# Designing a minibinder against a PadR domain protein

The target was the transcription regulator PadR N-terminal domain-containing protein from Oscillibacter.

Target sequence: MARQPLKSLTESMFYVLLALWRQERCGTEIAAYVRQLTEGRVALGPGTLYAILGKFQEEELIRETWSQGRMRVYRITENGRALFRREMENMRRCVGDGQREMREEEEV

Starting binder: MSEEEERNERFLQLAKEALEEFRRRFPDEFDDDDSDLMMEAFGRLYRVYEADRDISVEEFVRLLRRELRRLKREAERRQ

Backbone model:
């Protein structure tokens, strides 16, 4: 039985880290970015968003950089970047394997 | 799906249901001004979830409420 790829992130978690890859964002901006990027396929409701941000902060994958009133701004840490890179590489390998097998079936 | 991904999916589903149930049962105990305390509460409860993967929504809500109350008391005492 083939081992499953090492994948630790849910889809929502993946997109929260992606939303923080290039810039700091508050929770509202994270939700808006993900909704726009995925054309609504991935929705981050308040419970999901709170849970992801809380878990990521506890695991030191993100940190709060500053806040003003109710707005809290987050950035991805080097640990978060390393995890995201690993997930990207795992997915790239899976896509490559799949594409290779699909091409070989079509050519026969 | 990996074991870790499946565990994370279950945590997010639990958290979604727990927040929904919390708001239904205790509508006056959480508002937008408490969002950072709620995020901290979920972070601490993630460690509880790791120790008890079979925790029910009802138990999770009870612990979430207790943790949020504790964090609110700590914030008030620093005044």
């Amino acid at each position: 039985m083939a081992r499953q790829p090492l994948k630790s992130l849910t889809e929502s978690m993946f997109y929260v880290l992606l939303a923080l890859w290039r810039q700091e964002r508050c929770g509202t901006e994270i939700a808006a970015y993900v909704r726009q990027l995925t054309e609504g396929r991935v929705a981050l409701g308040p419970g999901t968003l709170y849970a992801i941000l809380g878990k990521f902060q506890e695991e030191e994958l993100i940190r709060e950089t500053w806040s003003q009133g109710r707005m809290r701004v987050y950035r991805i840490t080097e640990n978060g970047r390393a995890l995201f890179r690993r997930e990207m590489e795992n997915m790239r390998r899976c896509v490559g394997d799949g594409q290779r097998e699909m091409r070989e079936e079509e050519e026969v | 799906m990996s074991e870790e991904e499946e565990r994370n999916e279950r945590f997010l589903q639990l958290a979604k249901e727990a927040l929904e149930e919390f708001r239904r049962r205790f509508p006056d105990e959480f508002d937008d001004d408490d969002s950072d305390l709620m995020m901290e509460a979920f972070g601490r409860l993630y460690r509880v979830y790791e120790a008890d993967r079979d925790i029910s929504v009802e138990e999770f809500v009870r612990l979430l409420r207790r943790e949020l109350r504790r964090l609110k008391r700590e914030a008030e005492r620093r005044q």

All structures and binding effects here were computed rather than measured, so they may be mistaken.

## N8L

In the binder's first helix, N8 hydrogen-bonded to the backbone of target S8 and touched target M13. Leucine was predicted to be highly damaging, and the starting design remained the parent. The mutant had no reliable binding pose. Leucine is close to asparagine in size but lacks its amide, so the lost hydrogen bond probably mattered.

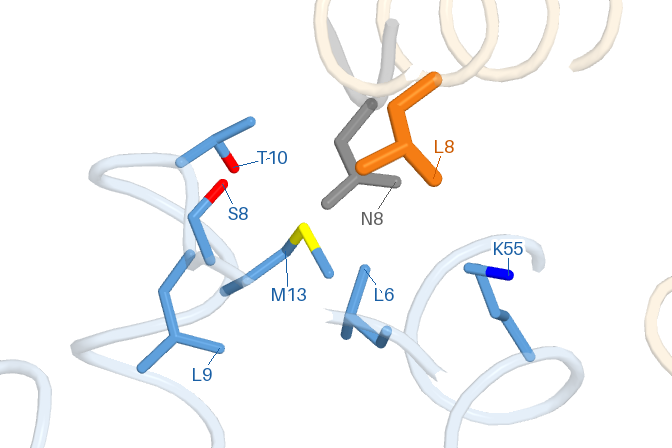
N8L near target S8, M13 and K55, with the old side chain gray, the new one orange and target residues blue. In every panel, a dashed line is a polar contact in that particular model; the text counts only contacts that most of the models share.

## E4W, L12Q and G43T

Binder E4 rested against target S8, and L12 nestled among target T10, M13 and I52. G43, in the second helix, grazed target G54, K55 and E58. By the model, the triple mutant was much less likely to bind, and it was dropped. It could not be placed with confidence. Polar glutamine may have suited the largely hydrophobic patch poorly, though any of the mutations could have been responsible.

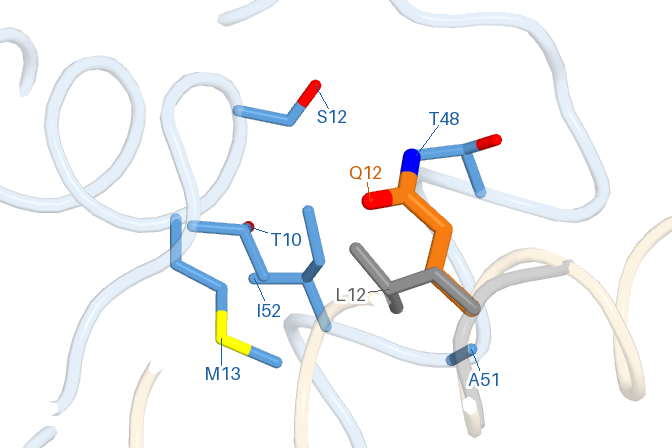
L12Q laid onto the parent's pose, near target T10, M13 and I52.

## D33E

D33, in the loop after the binder's first helix, formed a salt bridge with target R70. Lengthening it to glutamate was predicted to be neutral, so the parent stayed. E33 touched the arginine without the salt bridge, suggesting that this charge pair contributed little.

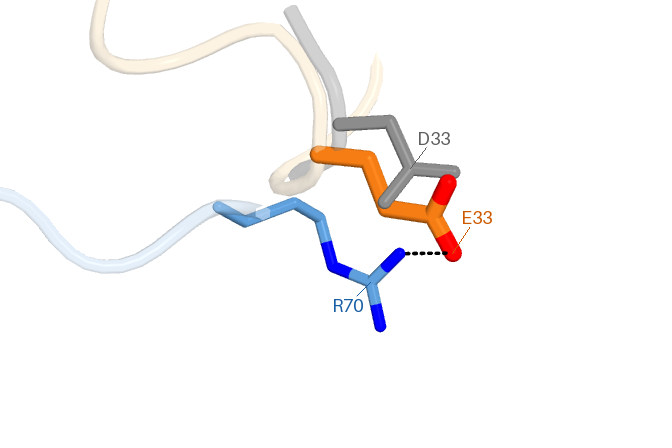
D33E beside target R70.

## L19Y

L19, in the binder's first helix, lay against target P46, G47 and Y50. Tyrosine was predicted to be strongly beneficial, and this mutant became the parent. Y19 met the same residues, so new partners did not explain the gain. Its broad ring may have covered the proline, glycine and tyrosine surface more fully.

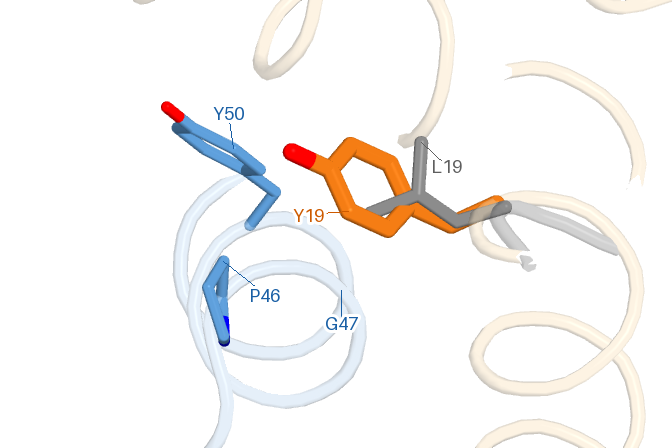
L19Y with target P46, G47 and Y50.

## S2D, M39H and F42I

Binder S2, near the N-terminus, hydrogen-bonded to the backbone of target K7. In the second helix, M39 touched target L53 and Y74, while F42 touched target Y50 and A51. The combination was predicted to be severely deleterious and was discarded. No dependable pose emerged. A more polar residue at 39 and the loss of the ring at 42 may have disrupted hydrophobic packing, but neither was tested alone.

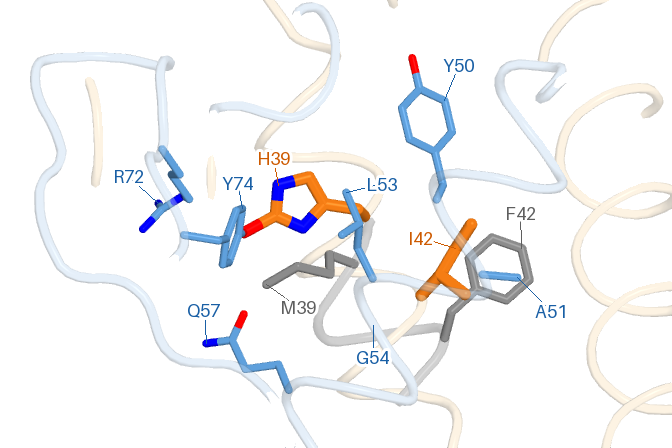
M39H and F42I near target Y50, A51, L53 and Y74.

## K16E

K16, in the binder's first helix, only brushed target T48. With glutamate there, the design was less likely to bind, by the model, and the parent kept its lysine. E16 did touch target G45 and hydrogen-bond to the backbones of target G47 and T48, as well as the T48 side chain. However, the binder's N-terminal contacts rearranged, with S2 losing its bond to target K7 and E5 no longer lying against that lysine. Those changes may have outweighed the local gain.

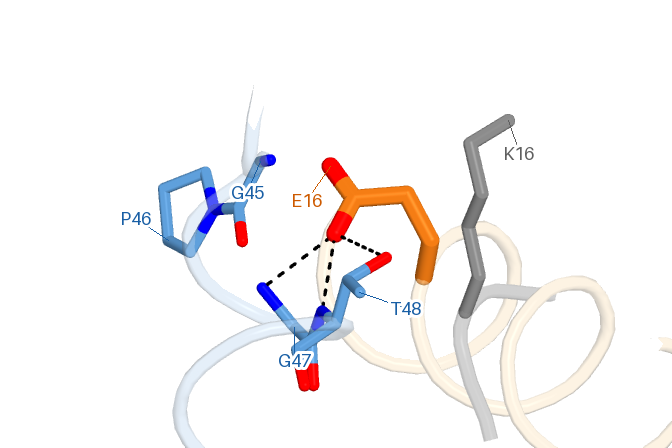
K16E beside target G45, P46, G47 and T48.

## D33E on the Y19 parent

In this parent, binder D33 still paired with target R70. Glutamate was predicted to be tolerated, with no real advantage, and was not adopted. This time the salt bridge survived, so the outcome seemed insensitive to whether it formed.

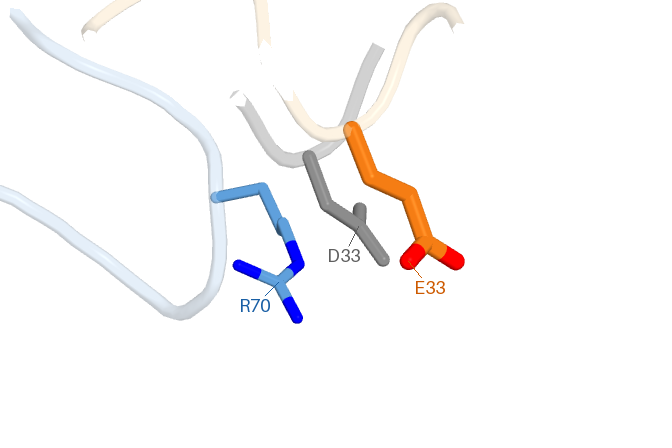
D33E next to target R70.

## S35R

The binder's loop residue S35 sat against target Y50. Arginine was predicted to be deleterious and was left behind. R35 kept that contact, and binder D36 gained contacts with target R70, M71 and R72, which did not explain the decline. One possibility is that a positive charge was unwelcome near the target's arginines.

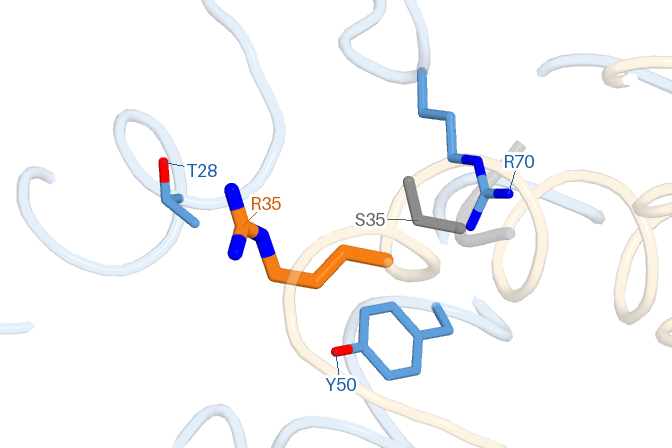
S35R with target T28, Y50 and R70.

## E5M, D33T and Y46E

Binder E5, in the first helix, touched target T10 and formed a salt bridge with target K7, while D33 paired with target R70. Y46, in the second helix, leaned on target K55 and E59 and hydrogen-bonded to the latter. The model rated this mutant far less likely to bind, and the parent stood. Its pose was uncertain. Removing salt bridges while bringing an acid near target E59 could account for this, although the effects cannot be separated.

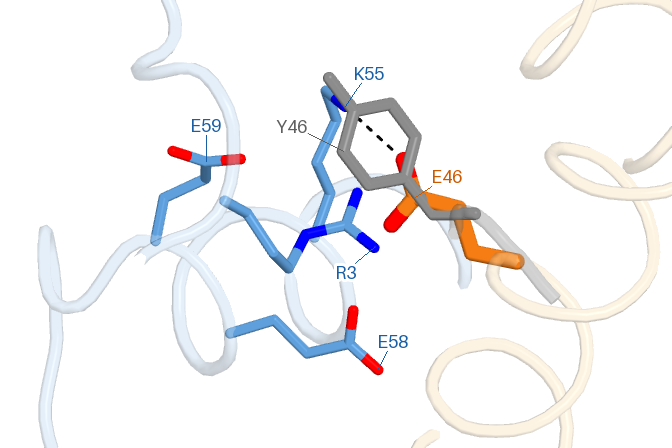
Y46E near target K55, E58 and E59.

## E5Q

This mutation removed the charge from binder E5, the neighbor of target K7 and T10, while roughly preserving its shape. It was predicted to be damaging, so E5 stayed. Q5 lost the salt bridge and only skimmed target S8, L9 and T10. The charge probably helped hold this end of the helix against the target.

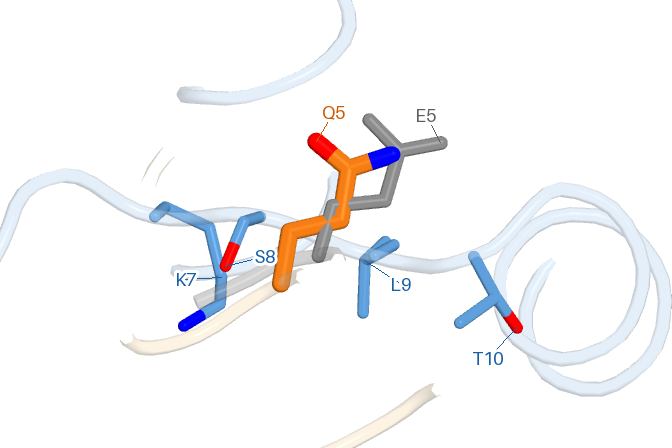
E5Q beside target K7, S8, L9 and T10.

## M39P

M39, near the start of the binder's second helix, contacted target L53 and Y74. Proline was predicted to be advantageous and was carried forward. P39 lay against target Y50 and L53. Binder E40 took over from D36 in pairing with target R72, while binder F30 and S35 left target Y50. Proline often fits a helix's first turn, and here it may have settled the adjoining loop into a more favorable arrangement.

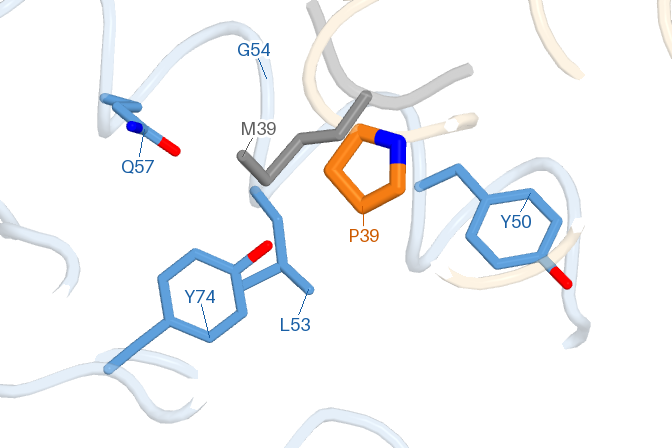
M39P among target Y50, L53 and Y74.

## Q13R, D28E and D33E

Binder Q13, in the first helix, and D28, in the loop, had no lasting contact with the target, whereas D33 paired with target R70. Together the mutations were predicted to be neutral, and none was kept. R13 and E28 stayed off the interface and E33 preserved the salt bridge, which probably explains why so little changed.

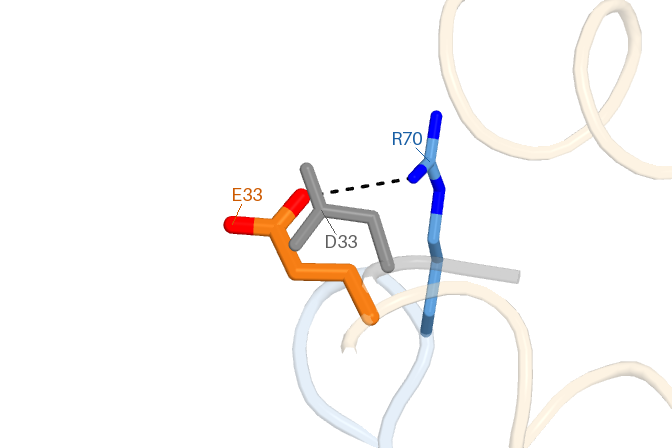
D33E in the triple mutant, beside target R70.

## K16E, D36S and Y49F

Binder K16 made glancing contact with target T48, and loop residue D36 touched target R70 and M71. Y49, in the second helix, had no consistent target partner. By the model, this mutant was more likely to bind, and it became the parent.

E16 hydrogen-bonded to the backbones of target G47 and T48 and to the T48 side chain. These residues lie at the start of a helix, where exposed backbone NH groups suit a carboxylate. S36 touched target Y50 and bonded through its own backbone to target R72, while F49 remained off the interface. Binder D31, D32 and D34 gained contacts with target R70, Y50 and C26 respectively, although binder Y46 and R47 lost their packing against target E58.

Since K16E alone had been unfavorable in an earlier parent, its value may depend on the rearranged loop. No single mutation can take the credit.

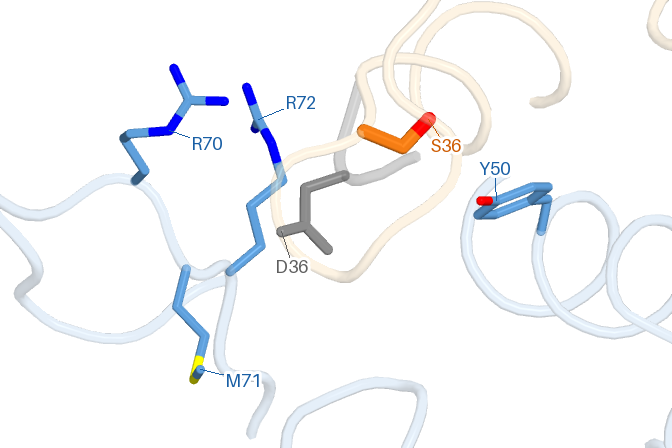
D36S with target Y50, R70, M71 and R72.

## E16L

Binder E16 now capped the target helix at G47 and T48. Replacing it with leucine was predicted to be very damaging, and the glutamate was retained. L16 made no persistent target contact, the pose shifted, and binder S2, E4 and E5 lost contacts with target K7 and S8. In this parent, the glutamate's hydrogen bonds appeared to anchor the binder's orientation.

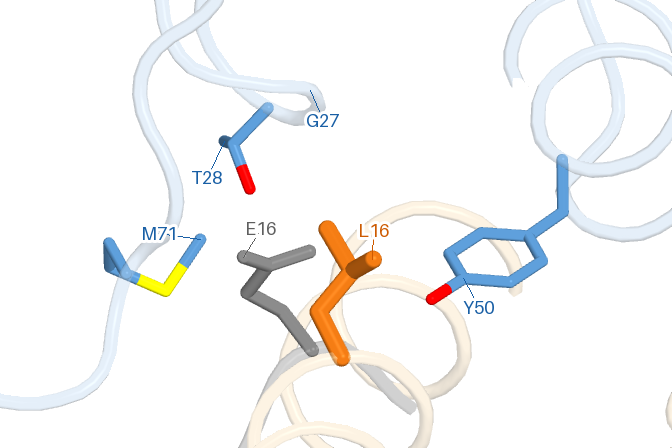
E16L, with the old binder laid onto the new pose and target G27, T28, Y50 and M71 drawn.

## E4L, E40D and R47P

Binder E4 touched target S8. In the second helix, E40 paired with target R72 but sat near the like-charged target E64, and R47 formed a salt bridge and a hydrogen bond with target E58. The set was predicted to be neutral, leaving the parent unchanged. L4 and D40 kept the contacts with target S8 and R72, while P47 lost touch with the target and binder S35 lost its bond to R72. Less repulsion from target E64 may have offset the losses.

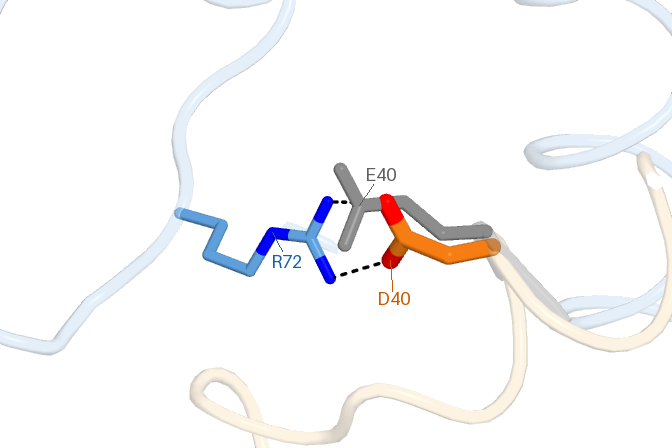
E40D beside target R72.

## A15I

A15, in the binder's first helix, lightly touched target G47 and A51. Isoleucine was predicted to be deleterious, so alanine remained. I15 pressed more closely on both residues, but binder F11 lost target A51 and K55, and binder L12 also lost A51. The bulkier side chain probably wedged its neighbors away.

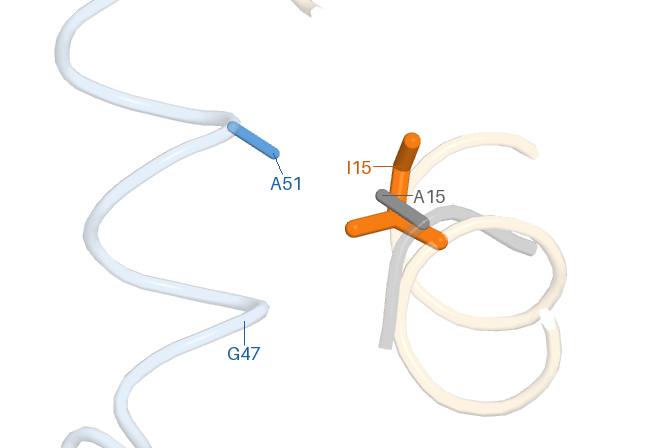
A15I facing target G47 and A51.

## The best design

The best design carried L19Y, M39P, K16E, D36S and Y49F. By the model, it was far more likely to bind than the starting design, and its interface was predicted with confidence.

Final binder: MSEEEERNERFLQLAEEAYEEFRRRFPDEFDDDDSSLMPEAFGRLYRVFEADRDISVEEFVRLLRRELRRLKREAERRQ

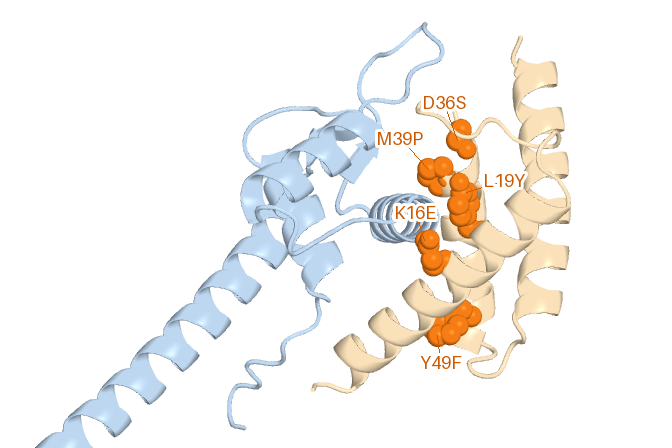
The final complex, with the target pale blue, the binder pale orange and side chains that differ from the start as orange spheres.

## What this target wants from a binder

Along the binder's first helix, the predictions favored an acid at 5 for target K7, a hydrogen-bonding side chain at 8 for the backbone of target S8, a small residue at 15, and tyrosine at 19 over target P46, G47 and Y50. Glutamate at 16 suited the start of that target helix, but was favored only in the design that also carried P39, S36 and F49.

Further along the binder, the predictions favored proline at 39 against target Y50 and L53, preceded by a loop of acids and serines facing target Y50, R70 and R72. Hydrophobic residues at binder positions 12 and 42 and tyrosine at 46 also looked worth keeping, though that evidence came from combined mutations. Position 33 accepted either acid.

The predictions argued against leucine at binder positions 8 and 16, loss of the charge at 5, arginine at 35 and extra bulk at 15. Added contacts alone were a poor guide, since a gain at one position could come with losses elsewhere.